Biochemist: Which surface of the target, the NIF system FeS cluster assembly NifU N-terminal domain-containing protein, does this 88-residue minibinder cover?

Target: MFSPRVIDNYLKPRNLKEISDPHGVSVITGPCGDTMYIGLKIDKDRIVEIGFLTDGCGPTVACGSVLSQLALGKTITEAAALNQETLLIALGGLPESHLHCAKLAVDTLHQALKNCENQGGESNAKG

Starting binder: GERVVKRKAPIRDENGKVVKRSLFEARVRPVELPDGKVRYHVRVRNLDDPSQVVEKTIDRVFPANSMQPRNLIAVQVGPEGSAIIRLQ

In silico complex, binder last:
């Protein structure tokens, strides 16, 4: 049912962590009740650190793991172009019942990118 | 066995903005399953707002080289937002 890439990223998730002093953070809860956090550090318009956390199931963990790997090193614009189709191809697909996991991950990343803009004060300072 | 931790954490809305900061209590009880997975029963309470209590059951494969749960979760704690809780 799940691809080798999904299984690997569920069992050995990459970037499963909180980011210290992030430039942007998003925390989104999807319709199924899974919550995902993504934190980003930006340097010269590029993602230099990314982390994700979730209370979701294995496919949601795999989505966060693979999406974070795709986003690391990209510019904000390049990372904003990552979408559900890009993620599903990188995962080797997901069953229809789990497509919402990919949507949650992409939505969380996109919102974290939007939130990298400073809202005042020092909350977005580099770590 | 069951772990009880207290953590200060920001509550963030869906736009990532901090709407308040609170002290949270997390109770984490691991249960080992026959297939090598670990089920975590997690109860998170906002000690500054007793109406905010979240219970979750999380099945997670425990990495062979780690004896602790990976140790942060993101949970929605109420209608105003979500928090990240360190479980260790």
């Amino acid at each position: 049912m799940f691809s080798p890439r999904v299984i690997d990223n569920y069992l050995k998730p990459r970037n499963l962590k909180e980011i210290s002093d992030p430039h942007g953070v998003s925390v989104i809860t999807g319709p199924c009740g899974d919550t995902m956090y993504i934190g980003l550090k930006i340097d010269k318009d590029r993602i230099v650190e990314i982390g994700f956390l979730t209370d979701g199931c294995g496919p949601t963990v795999a989505c966060g793991s693979v999406l974070s790997q795709l986003a690391l090193g990209k510019t904000i614009t390049e990372a904003a172009a990552l979408n559900q189709e890009t993620l599903l191809i990188a995962l080797g697909g997901l069953p229809e019942s789990h497509l919402h996991c990919a949507k949650l991950a992409v939505d969380t990343l996109h919102q974290a990118l939007k939130n990298c803009e400073n809202q005042g004060g020092e909350s977005n300072a580099k770590g | 066995g069951e772990r009880v931790v207290k953590r200060k954490a920001p509550i963030r809305d869906e736009n990532g903005k901090v709407v308040k900061r609170s002290l949270f209590e997390a109770r984490v009880r691991p249960v080992e399953l026959p297939d090598g997975k670990v089920r975590y029963h997690v109860r998170v309470r906002n000690l500054d707002d007793p109406s905010q209590v979240v219970e979750k059951t999380i099945d997670r494969v425990f990495p062979a080289n780690s004896m602790q749960p990976r140790n942060l979760i993101a949970v929605q704690v109420g209608p105003e937002g979500s928090a990240i809780i360190r479980l260790q």

Structural biologist: Mainly its strands. Binder L72, A74 and I84 rest on target L53, T35 and Y37, respectively, and binder K56 forms a salt bridge with target D55. All structures and binding changes here are computed, not measured.

Biochemist: Suppose R60Y/V61L is present in the first trial. Does the binder get poorer?

Structural biologist: No, it is predicted to be about as good as before. Neither loop position initially has a stable target contact. Y60 still has none, while L61 reaches target C57 and P59. The pose shifts and other contacts form, including a salt bridge from binder R12 to target E18, without evident benefit. The starting design remains the running best.

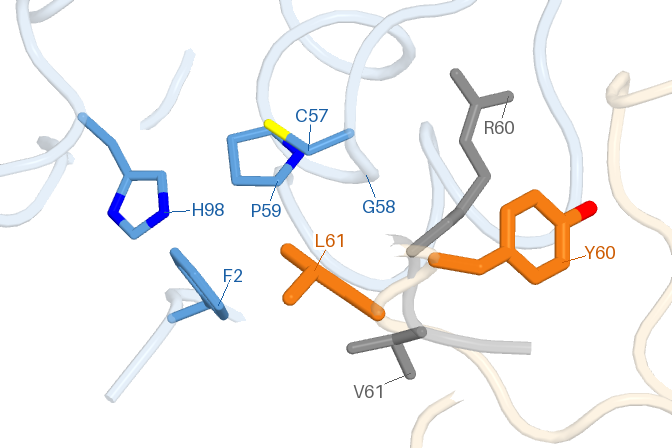
R60Y/V61L near target C57 and P59, with the old binder laid onto the new pose, old side chains gray, new ones orange and target residues blue. Dashes in these pictures mark polar contacts in a single prediction; the discussion ignores those that don't recur across predictions.

Biochemist: For binding, is M67L/A74P an improvement or a regression?

Structural biologist: A large predicted improvement, and it becomes the running best. Binder position 67 makes no lasting contact either way. In the binder's fifth strand, A74 touches only target T35, whereas proline also meets M36, Y37, L53 and T54. Binder K56 and I73 gain packing against target D55. The compact ring plausibly fits this surface better, though the trial doesn't separate the substitutions.

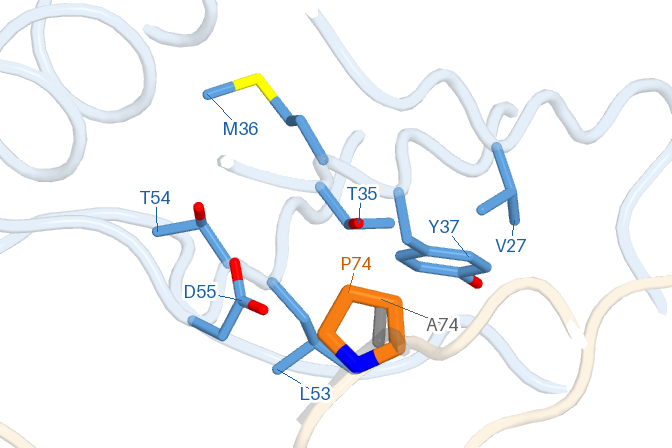
A74P among target T35, M36, Y37, L53 and T54.

Biochemist: Would R12K be preferred over that design for engaging the target?

Structural biologist: No, neither is predicted to bind better. Arginine lies against target V25, while lysine pairs with target E18, and binder E14 gains a backbone hydrogen bond to target V25. It looks like an even trade, and R12 stays.

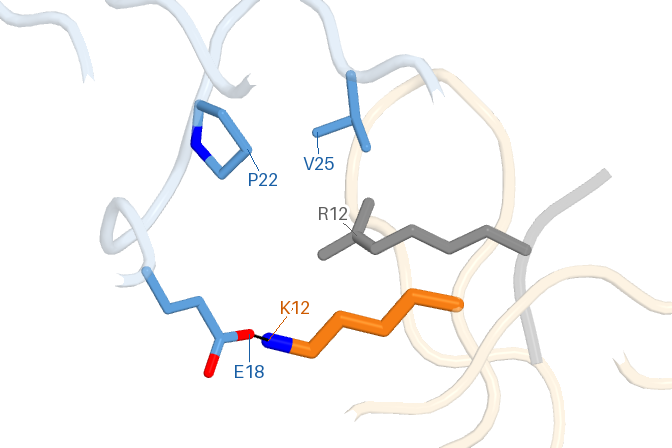
R12K beside target E18, P22 and V25.

Biochemist: Is P74I worse at binding than the running best?

Structural biologist: No, they're comparable in the predictions. In a shifted pose, isoleucine keeps target T35, L53 and T54, loses M36 and Y37, and adds a backbone hydrogen bond to target D55. A branched hydrophobic residue seems acceptable here, but proline is retained.

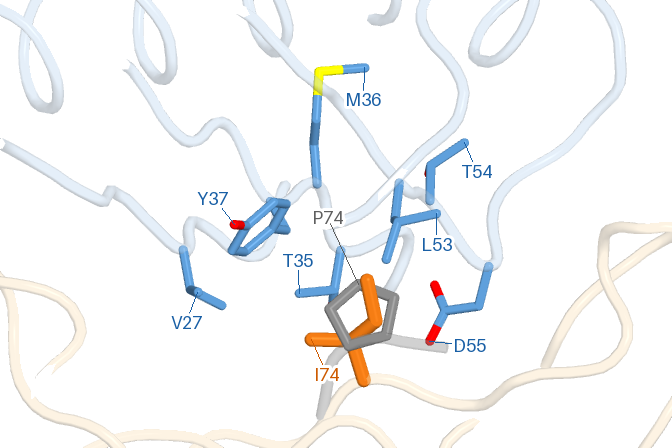
P74I with target T35, L53, T54 and D55.

Biochemist: Will P74Q let the binder engage the target more strongly?

Structural biologist: No, far less strongly, by prediction. No reliable pose emerges, so glutamine's contacts are unknown. Its flexible, polar side chain may be a poor replacement for a ring nestled against target M36, Y37 and L53.

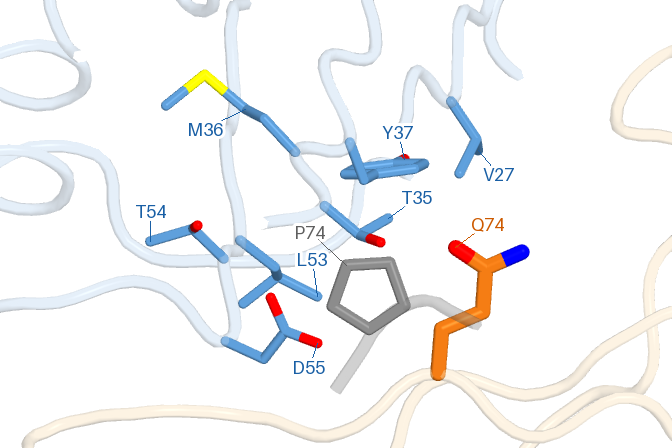
P74Q near target M36, Y37 and L53.

Biochemist: How does L72F affect the thermodynamic favorability of binding?

Structural biologist: It is predicted to go down. Both side chains lean on target L53, but with phenylalanine the pose moves and binder P74 loses target M36 and L53. The bulkier ring may disturb that neighboring fit, despite new contacts from binder R12 and E14.

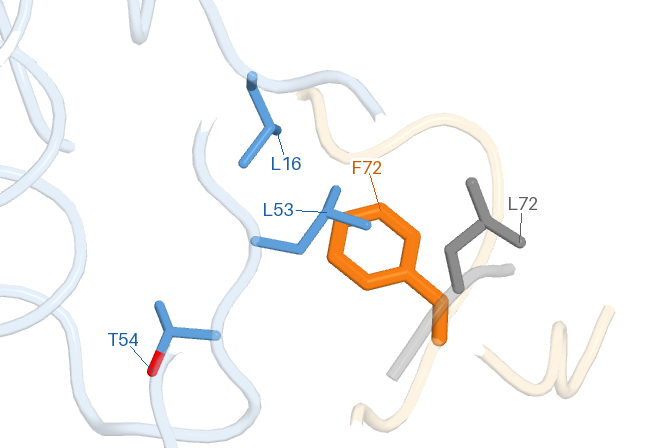
L72F beside target L16, L53 and T54.

Biochemist: Suppose the binder carries N15K/I84K. Does it bind more poorly?

Structural biologist: Yes, much more poorly in the prediction, with no dependable placement. In the running best, binder N15 has a backbone hydrogen bond to target Q119, and binder I84 sits against target E18, Y37 and L53. A charge on that largely hydrophobic patch could be costly, but either substitution might be responsible.

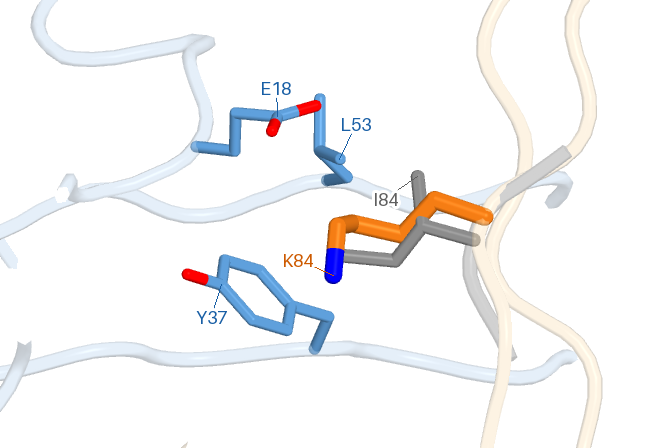
I84K with target E18, Y37 and L53.

Biochemist: Is K56Q a step forward or back for binding?

Structural biologist: A large predicted step back. Lysine hydrogen-bonds to target T35 and forms a salt bridge with target D55. The variant's pose is uncertain, but neutral glutamine cannot make that ion pair, which suggests the positive charge matters.

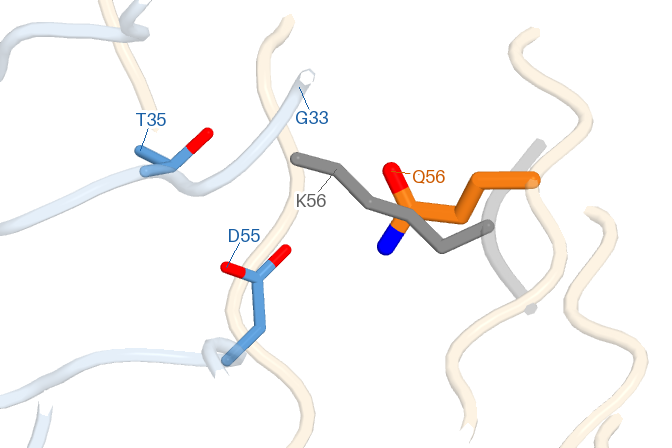
K56Q laid onto the earlier design's pose, near target G33, T35 and D55.

Biochemist: Would N15D/Q52D be preferred over the running best?

Structural biologist: No, the running best is expected to bind far better. The backbone hydrogen bond from binder position 15 switches from target Q119 to N115, while position 52 has no steady partner before or after. The pose shifts, separating binder I73 from target D55 and binder P74 from target M36. Extra negative charge may be unwelcome, but these contacts don't clearly explain so large a loss.

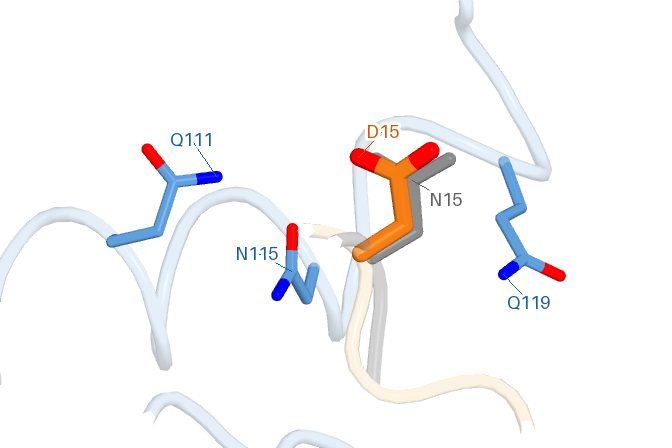
N15D near target Q111, N115 and Q119.

Biochemist: Does I84E bind worse than the running best?

Structural biologist: Yes, far worse as modelled, and the binder can't be placed with confidence. Glutamate would exchange isoleucine's hydrophobic contact with target Y37 and L53 for a negative charge near target E18. Both lost packing and repulsion are plausible costs.

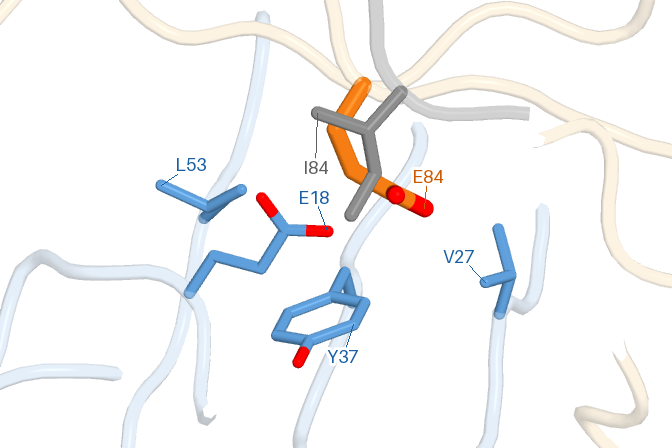
I84E among target E18, V27, Y37 and L53.

Biochemist: Will P74E give a stronger hold on the target?

Structural biologist: No, a much weaker one is predicted, without a trustworthy pose. Where proline lies against the target's strands, a carboxylate would probably have to shed water, and it might also repel target D55.

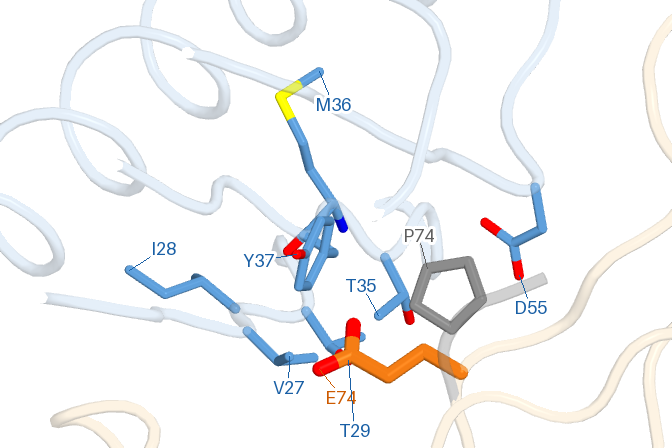
P74E laid onto the earlier design's pose, near target T35, Y37 and D55.

Biochemist: What does P74H do to the favorability of binding?

Structural biologist: The computed favorability drops sharply. Histidine's contacts can't be assigned, but its larger, polar ring may not fit where proline meets target T35 and Y37.

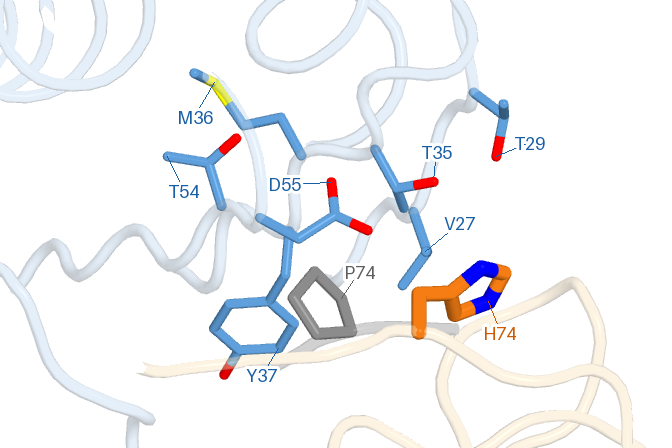
P74H beside target T35, M36 and Y37.

Biochemist: Suppose the substitution is P74Y. Is that a poorer binder?

Structural biologist: Yes, predicted to be far poorer, and its placement is unresolved. Tyrosine offers plenty of packing surface, but I infer that proline's site has too little room for it.

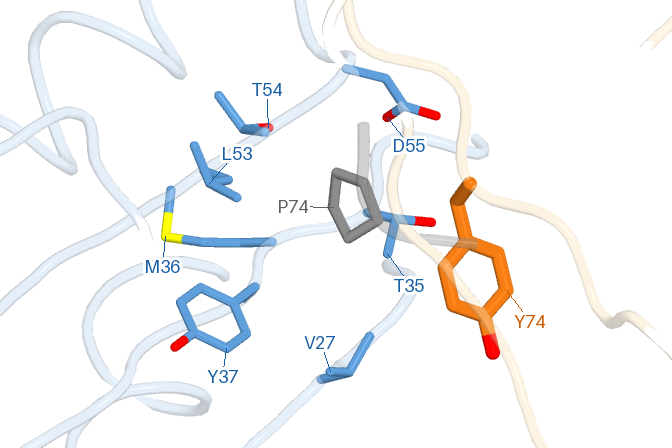
P74Y with target T35, Y37 and L53.

Biochemist: In binding terms, is K56R/P69H an improvement or a regression?

Structural biologist: Neither; it is predicted to perform on par, and isn't carried forward. Arginine keeps the salt bridge to target D55, adds one to D34, and hydrogen-bonds to the target's G33 backbone instead of T35. Histidine touches target L16, as binder P69 does. The pose shifts, bringing binder R60 and V61 into contact. The result fits a need for positive charge at binder position 56.

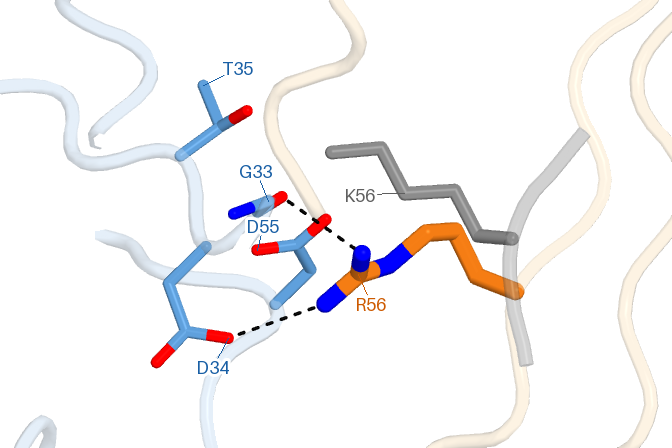
K56R near target G33, D34, T35 and D55.

Biochemist: Would Q68S/P74M be the better choice for engaging the target?

Structural biologist: No, the predictions strongly favor the running best. Binder position 68 has no persistent contact in either design. Methionine keeps proline's partners and adds packing and a backbone hydrogen bond with target D55. However, the pose changes, and amid gains elsewhere, binder K56 loses packing on target D55 and binder P69 leaves target L16. The longer side chain may displace the binder, though serine could also contribute.

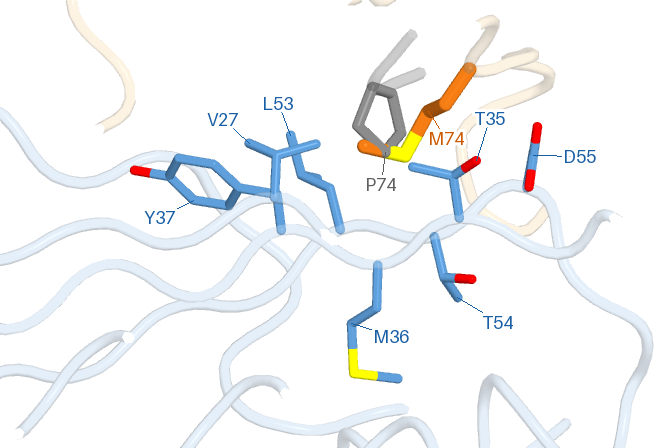
P74M among target T35, Y37, L53 and D55.

Biochemist: Is K56Y/P74L worse at binding than the running best?

Structural biologist: Yes, far worse by prediction, with no credible pose to inspect. Tyrosine removes the charge that pairs with target D55, and leucine replaces the closely packed proline. Since K56Q alone is so damaging, this trial can't tell us whether leucine is tolerated.

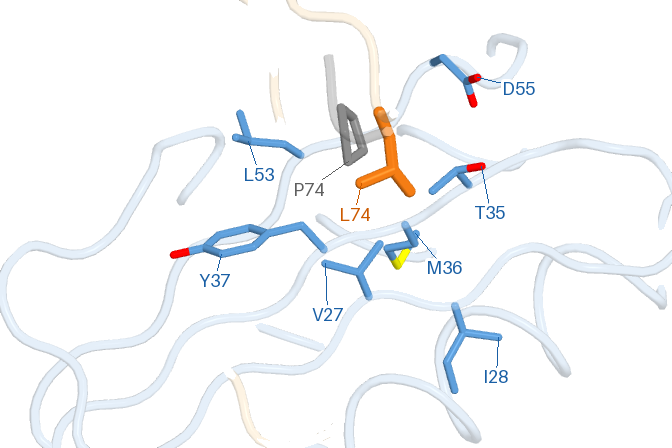
P74L laid onto the earlier design's pose, near target T35, Y37 and L53.

Biochemist: Will E80N let the binder engage the target more strongly?

Structural biologist: Yes, stronger binding is predicted, and this becomes the running best. Neither residue in this binder loop makes a consistent target contact, and binder I73 loses its packing on target D55, so contacts don't explain the gain. Removing a negative charge might ease longer-range repulsion from the target's acidic residues.

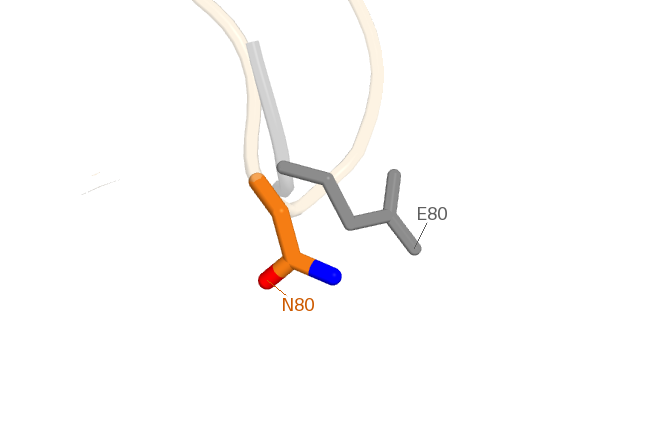
E80N, with no target residue close enough to be drawn.

Biochemist: Which design is best overall?

Structural biologist: The one carrying M67L/A74P/E80N. It is predicted to bind far better than the start, with a confidently modelled interface.

Final binder: GERVVKRKAPIRDENGKVVKRSLFEARVRPVELPDGKVRYHVRVRNLDDPSQVVEKTIDRVFPANSLQPRNLIPVQVGPNGSAIIRLQ

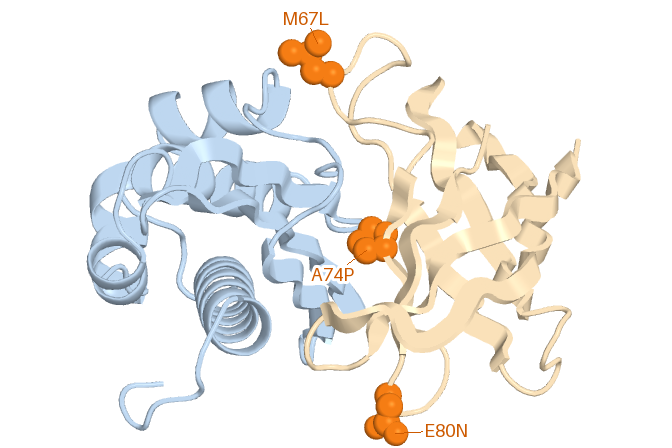
The whole final complex, target pale blue and binder pale orange, with the M67L/A74P/E80N side chains as orange spheres.

Biochemist: So what does this target want from a binder?

Structural biologist: The predictions favor compact hydrophobic packing on its strands, with a positive charge alongside. At binder position 74, that means proline against target T35, M36, Y37, L53 and T54, with isoleucine a comparable alternative. They favor leucine at binder position 72 on target L53, and isoleucine at 84 on target Y37 and L53. At binder position 56 they favor lysine, or probably arginine, paired with target D55.

Around that center, the final model places binder F62 on target Y10 and L11, binder P69 on target L16, and binder E14 and N15 in backbone hydrogen bonds with target N115, though no trial isolates their contributions. Away from the contacts, asparagine is favored over glutamate at binder position 80.

On the binder, the predictions argue against glutamine, glutamate, histidine, tyrosine and possibly methionine at 74, phenylalanine at 72, a neutral residue at 56, and glutamate or possibly lysine at 84. Extra contacts alone don't ensure better predicted binding; preserving the central fit and its neighboring salt bridge appears to matter more.